# Mutating a minibinder against a recombinase catalytic domain protein

The target is a resolvase/invertase-type recombinase catalytic domain-containing protein from Burkholderiaceae.

Target sequence: MAVHAITAVRMDGNSQRVTHVLWGQVSVSGEQFEVAPHASPAIEVVEALARGDTVVTVFPLDGQRVAGPEVRRVLDEAGREGIEMVVADSDAGQTLADLPRLDHE

Starting binder sequence: RLPLGMFDEDGGPIIQSPSQTRRVAEQYKGMSEAEVRAEVERITAGWSDEQRAAYYRLMFPRFMAAWREVQQ

Backbone model:
């Protein structure tokens, strides 16, 4: 069971669905990233959550990084799995769409 | 489940929002204050001196305040 931190997203502009994340694996003790942030399809986040891993967000604020809410799995109306931020834990009504955007690669 | 603290690739602290501080503190509900302090010391013992100092200066007071609130 691991902890991951998402620092950026790529969105499908038509559906507002997260398609990719920039994320890394963090030590449970809170040291540095054990797996450096890298780009992955969102399905890998869904799979991590299904394994029981914890996924949090990290937002830039005033030149600092600030830990944000956890991420959970969701189903869209077509039954496809995706991810969303846990709204109850957001201090400012933020969503995953508010994270920095990945460069196209 | 949530880590006590996180640090970026350069070793800089990732700051916890008030909501995140409360969520972390809730994980220690039901412990005595002495037990909480010992657990924080145990967890942070493996951190670098700079990380530990930053945590105790920047995050620990807010964590303890939130923890005391969740005990009530």
């Amino acid at each position: 069971m691991a902890v991951h931190a998402i620092t950026a997203v790529r969105m499908d502009g038509n559906s507002q669905r997260v398609t990719h994340v920039l994320w890394g694996q963090v030590s449970v003790s809170g040291e540095q990233f054990e797996v450096a942030p890298h780009a992955s399809p969102a399905i890998e986040v869904v799979e991590a959550l299904a394994r029981g891993d914890t996924v949090v967000t990290v937002f830039p604020l005033d030149g600092q990084r600030v830990a944000g809410p956890e991420v959970r799995r969701v189903l869209d109306e077509a039954g496809r799995e995706g991810i969303e931020m846990v709204v109850a834990d957001s201090d400012a009504g933020q969503t995953l769409a508010d994270l920095p955007r990945l460069d196209h690669e | 489940r949530l880590p006590l603290g996180m640090f970026d690739e350069d070793g800089g602290p990732i700051i916890q929002s008030p909501s995140q501080t409360r969520r972390v503190a809730e994980q220690y509900k039901g412990m005595s204050e002495a037990e909480v302090r010992a657990e924080v010391e145990r967890i942070t013992a493996g951190w670098s001196d700079e990380q530990r100092a930053a945590y105790y200066r920047l995050m620990f007071p807010r964590f303890m305040a939130a923890w005391r609130e969740v005990q009530q």

All structures and binding changes here are computed predictions, not measurements.

Step 1. The first mutation is Pro61→Asp, in the binder's third helix, where proline has no steady contact with the target. For this variant, the predicted strength of binding grows, and it becomes the current lead. Aspartate makes no steady contact either, and binder Phe7 and Trp47 lose contacts around target Ser29 and Gly30, so the interface does not explain the gain. Removing a proline may let the helix form more regularly.

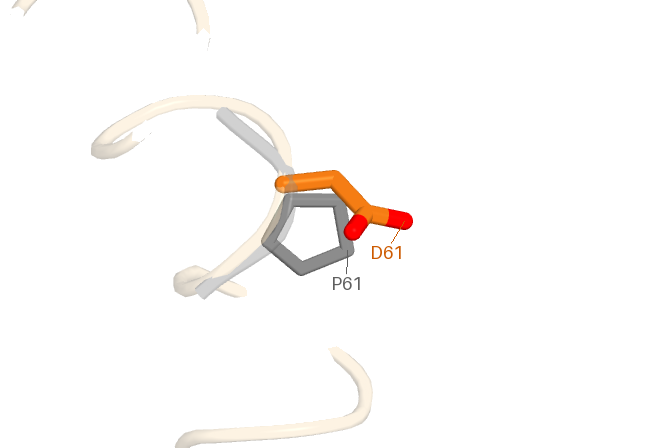
Pro61→Asp, with the old side chain gray and the new one orange; target residues, blue in close-ups, are too distant to appear here. Dashes in these pictures mark polar contacts in a single prediction; the discussion ignores those that don't recur across predictions.

Step 2. Ser17→Thr alters a binder loop residue that hydrogen-bonds to target Asp91 and the backbone of target Ala67. Modelled affinity decreases relative to the current lead. Threonine keeps the Asp91 bond but loses those to Ala67, although binder Glu9 gains a salt bridge to target Arg65. The branched side chain may fit the local backbone shape less well.

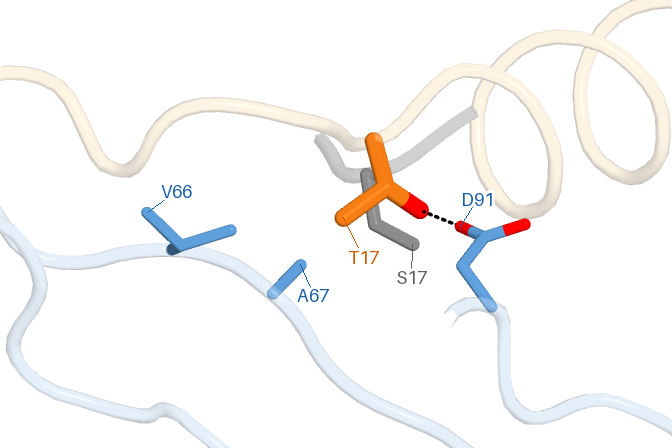
Ser17→Thr beside target Val66, Ala67 and Asp91.

Step 3. In Gly5→Tyr + Asp8→Ile + Arg23→Tyr, the glycine has no steady partner, the loop aspartate lies against target Phe33 and Arg65, and the first-helix arginine forms a salt bridge with target Asp89. The prediction is a large regression from the current lead. The binder cannot be placed reliably, so there are no new contacts to read. Removing two charges that complement the target is a plausible cause.

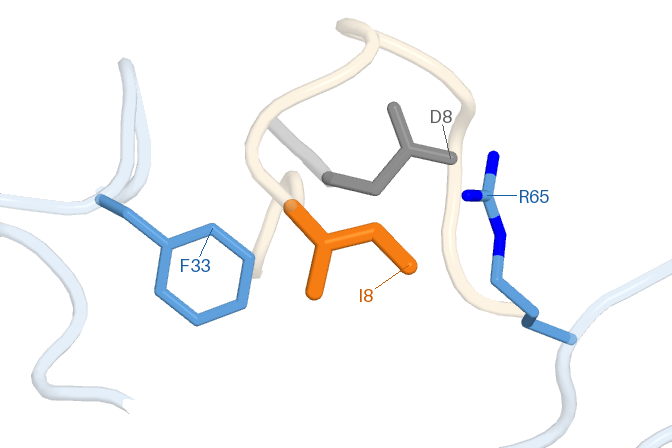
Asp8→Ile with target Phe33 and Arg65.

Step 4. Gly5→Phe + Gly46→Ser + Trp47→Tyr replaces two glycines without steady contacts, in the binder's opening loop and second helix, and a loop tryptophan that grazes target Ser29 and Gly30. This binder is a stronger predicted hit and becomes the current lead, keeping all three mutations. Binder Ser46 hydrogen-bonds to target Ser29, while Tyr47 bonds to that residue's backbone and rests against it and target Glu31. On the binder, Phe5 only brushes this loop, but Phe7, Ile43 and Gln51 gain contacts with it. A better grip on the loop probably helps, though no single mutation can take the credit.

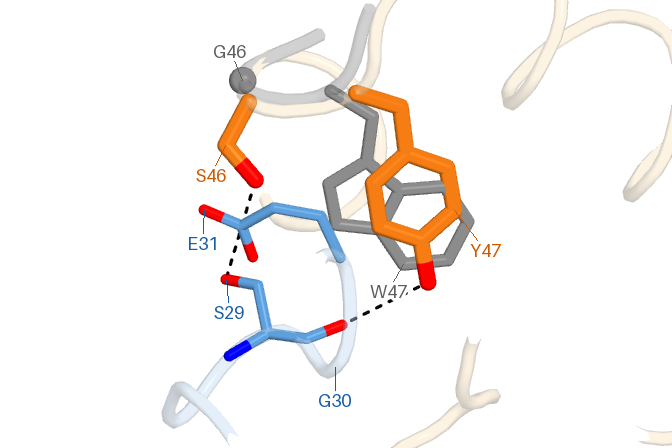
Gly46→Ser + Trp47→Tyr beside target Ser29, Gly30 and Glu31.

Step 5. Pro18→Gly + Ser19→Tyr + Arg23→Tyr falls in the binder's first helix. The proline has no steady contact, the serine hydrogen-bonds to target Asp91, and the arginine pairs with target Glu70 and Asp89. For this variant, computed binding strength shrinks. Binder Tyr23 hydrogen-bonds to Glu70, but binder Gly18 and Tyr19 find no partner and Ser17 loses its bond to Asp91. This acidic patch seems to prefer a small hydroxyl side chain and a positive charge.

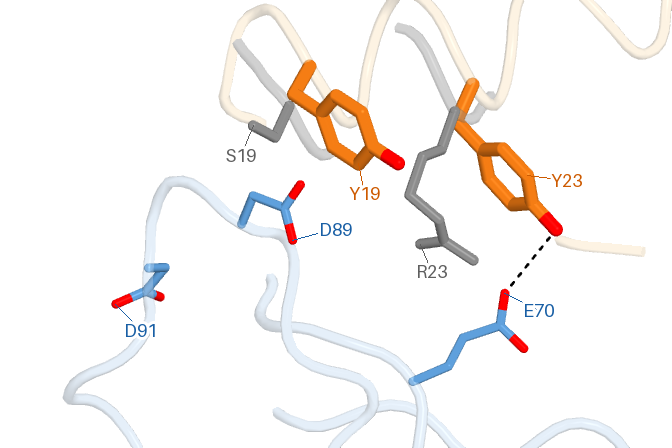
Ser19→Tyr + Arg23→Tyr with target Glu70, Asp89 and Asp91.

Step 6. Pro13→Glu changes a binder loop residue that only skims target Arg65. Predicted affinity falls far below that of the current lead. Glutamate also just skims Arg65, forming no salt bridge, while the backbone bond of binder Phe7 moves from target Gly30 to Ser27. Proline restricts backbone rotation, so it may hold this long loop in shape despite touching so little.

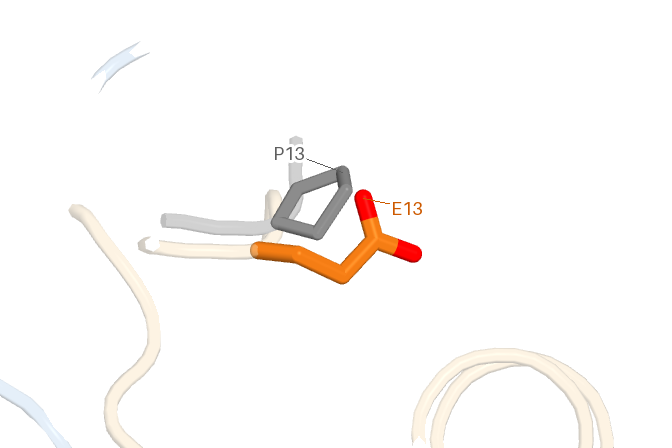
Pro13→Glu, with no target residue near enough to draw.

Step 7. Arg1→Gln + Gln20→Phe + Gln51→Lys spans three parts of the binder. The terminal arginine lightly touches target Val3 and Thr54, the first-helix glutamine rests on target Ala67, and the third-helix glutamine bonds to the backbone of target Glu31. The result is a predicted improvement, and all three mutations pass into the current lead. Binder Phe20 covers target Val56, Ala67 and Gly68, Lys51 keeps the backbone bond and adds packing against Glu31, and Gln1 remains peripheral. Binder Asp8 also gains a salt bridge to target Arg65. A ring on a nonpolar patch and a positive charge near a glutamate could both contribute.

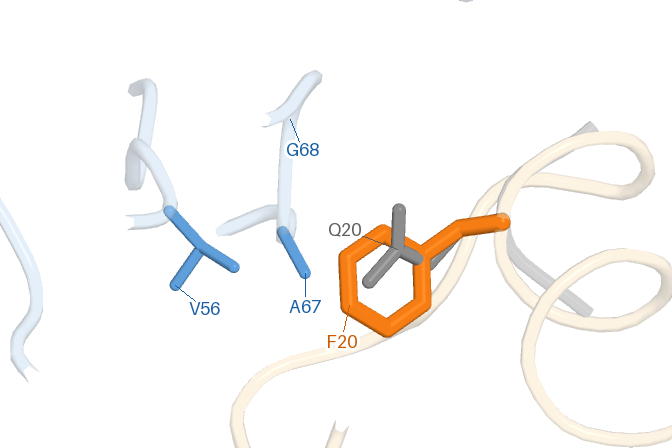
Gln20→Phe against target Val56, Ala67 and Gly68.

Step 8. Ser19→Gly + Phe20→Lys + Ile43→Arg replaces a serine bonded to target Asp89 and Asp91, the ring on the nonpolar patch, and a second-helix isoleucine lying against target Ser29. The binder is expected to be a far weaker hit than the current lead. No dependable bound arrangement emerges. Glycine may loosen the helix, and the new charges may be costly to bury, but these effects cannot be separated.

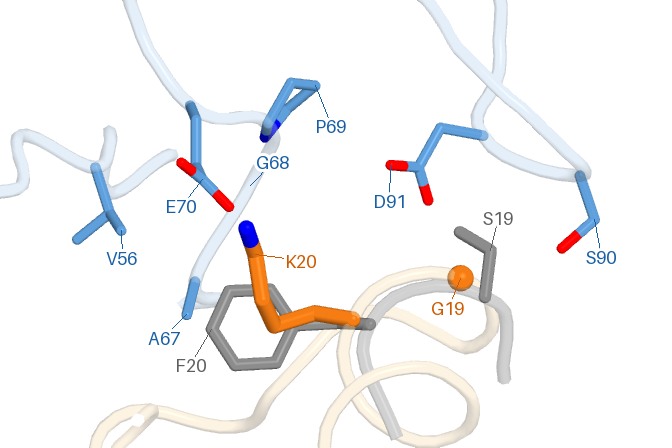
Ser19→Gly + Phe20→Lys among target residues including Val56, Ala67, Gly68 and Asp91.

Step 9. In Phe20→Met + Val40→Ile + Tyr47→Trp, the phenylalanine covers target Val56, Ala67 and Gly68, the second-helix valine has no steady contact, and the tyrosine engages target Ser29 and Glu31. The modelled strength of binding shrinks. Binder Met20 leaves the patch for target Pro69, Ile40 stays out of contact, and Trp47 keeps the tyrosine's partners. Uncovering the patch is the likeliest cost, since a flexible chain cannot reproduce a ring's flat face.

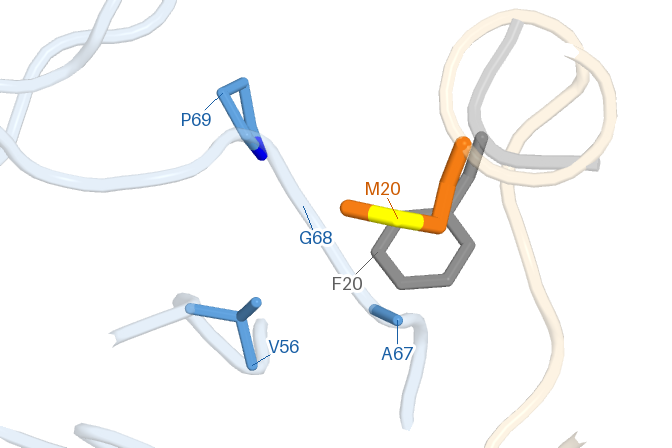
Phe20→Met with target Val56, Ala67, Gly68 and Pro69.

Step 10. Phe20→Tyr + Arg23→Glu + Lys51→Gln alters the same binder ring, the salt bridge to target Asp89 and the contact with target Glu31. Computed affinity decreases sharply relative to the current lead. Binder Tyr20 reaches only target Ala67, Glu23 has no steady partner, and Gln51 shifts to target Gly30. Repulsion between glutamate and the acidic patch is a reasonable suspect, and tyrosine's hydroxyl may also sit poorly on a nonpolar surface.

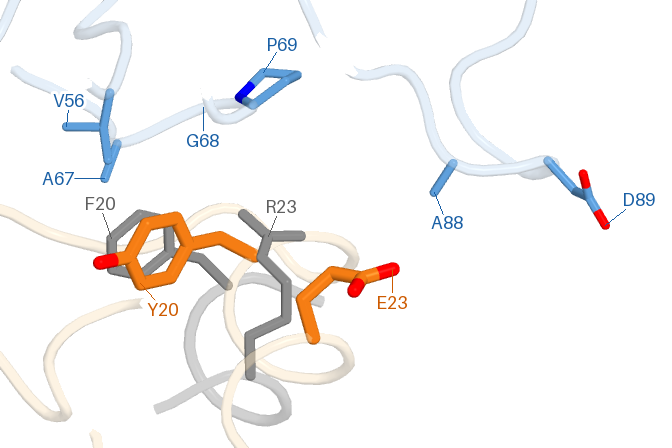
Phe20→Tyr + Arg23→Glu near target residues including Val56, Ala67, Gly68 and Asp89.

Step 11. Ser17→His replaces the binder loop serine that hydrogen-bonds to target Asp91. The model reports a regression from the current lead. Histidine makes a backbone bond to target Ala67 but none to Asp91, and neighbouring binder Ser19 loses its bonds to target Asp89 and Asp91. As with threonine, a larger residue here appears to disturb the surrounding hydrogen bonds.

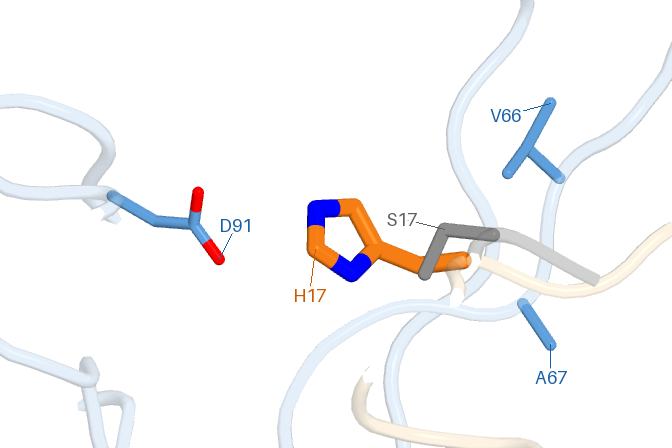
Ser17→His beside target Val66, Ala67 and Asp91.

Step 12. Tyr47→Trp now comes alone, at a binder position that bonds to the backbone of target Ser29 and lies against Ser29 and Glu31. This binder is predicted to be a comparable hit to the current lead, which keeps its tyrosine. Tryptophan preserves those contacts and adds a hydrogen bond to Ser29, while binder Ile43 loses its contact there. Either aromatic seems to serve, which points to the other mutations as the source of the loss in step 9.

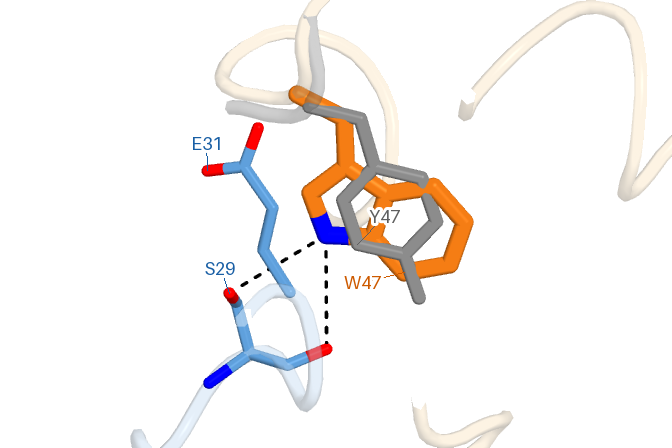
Tyr47→Trp with target Ser29 and Glu31.

Step 13. Ile43→Trp enlarges the residue in the binder's second helix that rests on target Ser29. For this variant, the expected strength of binding shrinks. Tryptophan touches both target Val28 and Ser29, so the contacts do not account for the decline. Its bulk may be awkward to accommodate.

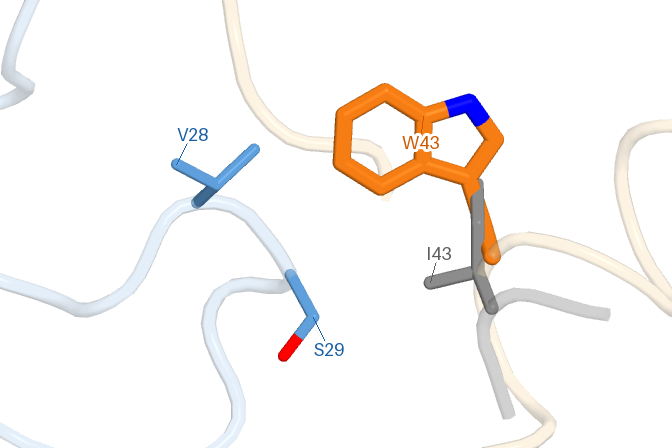
Ile43→Trp beside target Val28 and Ser29.

Step 14. In Ile14→Glu + Ser17→Pro + Phe20→Val, the binder's loop isoleucine nestles among target Val58, Arg65, Val66 and Ala67, the serine bonds to target Asp91, and the phenylalanine covers the nonpolar patch. Predicted affinity drops far below that of the current lead. The model finds no convincing placement. Each mutation could hurt, as glutamate brings charge to a largely hydrophobic site, proline removes hydrogen-bond donors, and valine has less reach than a ring.

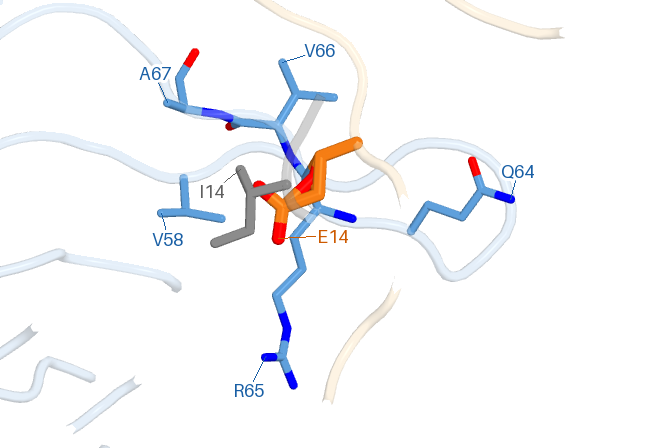
Ile14→Glu with target Val58, Gln64, Arg65, Val66 and Ala67.

Step 15. Gln1→Arg + Phe20→Leu + Tyr47→Trp changes the binder terminus that grazes target Val3 and Thr54, the ring over target Val56, Ala67 and Gly68, and the tyrosine on target Ser29 and Glu31. The computed result is a large regression from the current lead. Binder Arg1 stays peripheral, Leu20 touches only Ala67, and Trp47 still bonds to Ser29 but no longer lies against it. Since tryptophan alone is tolerated, leucine's reduced coverage is the leading suspect, though it is not isolated.

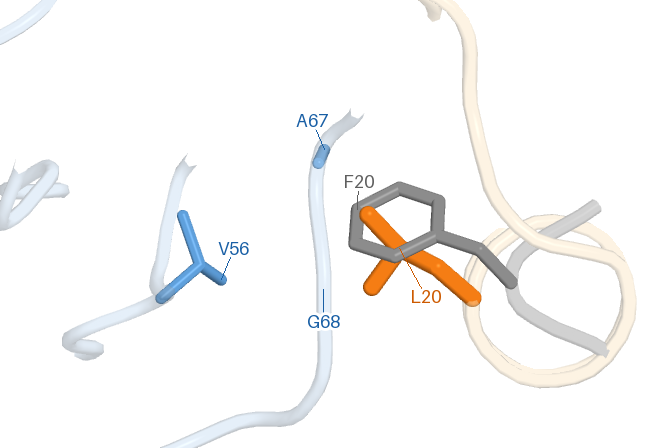
Phe20→Leu with target Val56, Ala67 and Gly68.

Step 16. Ser48→His alters a binder loop residue whose backbone hydrogen-bonds to target Glu31. The binder is modelled as a much weaker hit than the current lead. Histidine has no steady contact, binder Met6 leaves target Val56, and binder Phe7 slips from target Gly30 to Ser27, as in step 6. Although the lost Glu31 bond comes from the backbone, the serine side chain may shape the turn that presents it.

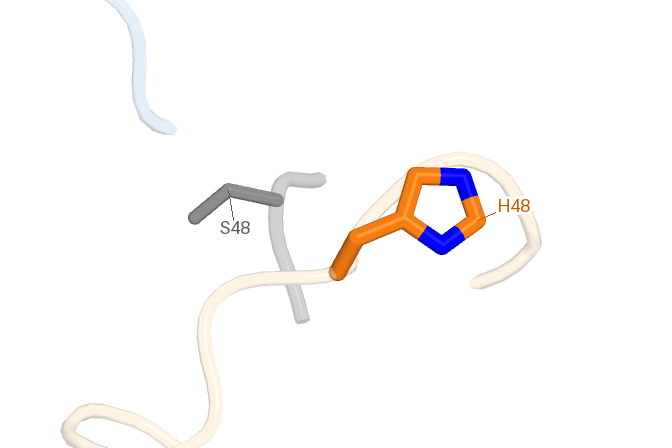
Ser48→His, with the old binder laid onto the new pose and no target residue close enough to show.

Step 17. Asp8→Gln + Pro13→Tyr + Ile43→Gln replaces the binder aspartate paired with target Arg65, the proline brushing that arginine, and the isoleucine on target Ser29. Predicted binding strength shrinks greatly. Binder Gln8 and Tyr13 merely graze target Glu31 and Gln64, respectively, and binder Gln43 has no steady partner. Contacts shift along the binder's opening loop, suggesting that losing the salt bridge, the proline or both unsettles it.

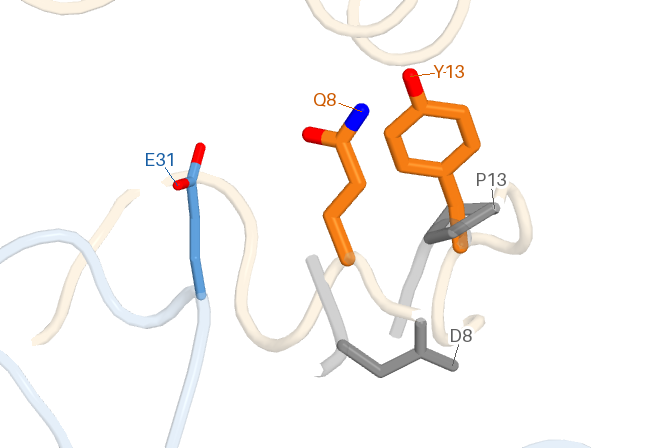
Asp8→Gln + Pro13→Tyr with target Glu31, the old binder laid onto the new pose.

The best design is the lead from step 7, carrying Arg1→Gln + Gly5→Phe + Gln20→Phe + Gly46→Ser + Trp47→Tyr + Gln51→Lys + Pro61→Asp. It is predicted to bind far better than the start, with a confidently modelled interface.

Final binder sequence: QLPLFMFDEDGGPIIQSPSFTRRVAEQYKGMSEAEVRAEVERITASYSDEKRAAYYRLMFDRFMAAWREVQQ

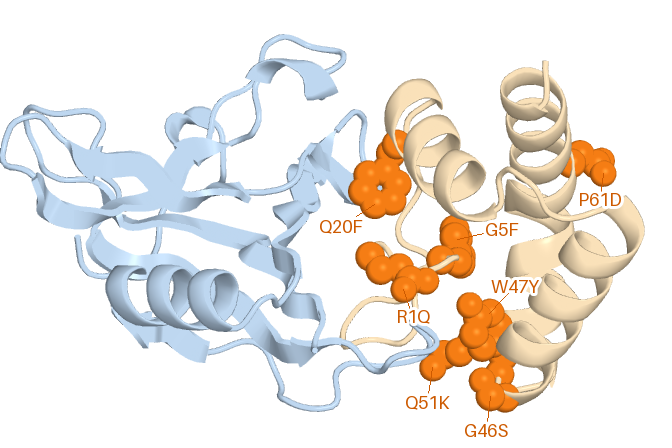
The final complex, with the target pale blue, the binder pale orange and side chains that differ from the start as orange spheres.

The predictions favor a binder that lays a loop along the target strand from Arg65 to Ala67. Binder Ile15 supplies backbone hydrogen bonds, Met6 and Ile14 supply hydrophobic packing, and acidic Asp8 and Glu9 pair with target Arg65. Beside them, phenylalanine at binder position 20 covers target Val56, Ala67 and Gly68. Every variant replacing it fares worse, though each carries other mutations too.

At target Asp89 and Asp91, the favored binder residues are small serines at 17 and 19 and a positive arginine at 23. The target loop from Ser29 to Glu31 is held by binder Phe7, Ile43, Ser48 and Lys51, with either tyrosine or tryptophan at 47.

Single mutations argue against enlarging binder Ser17, Ile43 or Ser48 and against trading Pro13 for glutamate, while favoring aspartate over proline at 61. Less directly, the combined mutations argue against charging the hydrophobic contacts, or removing or reversing the charges that complement the target.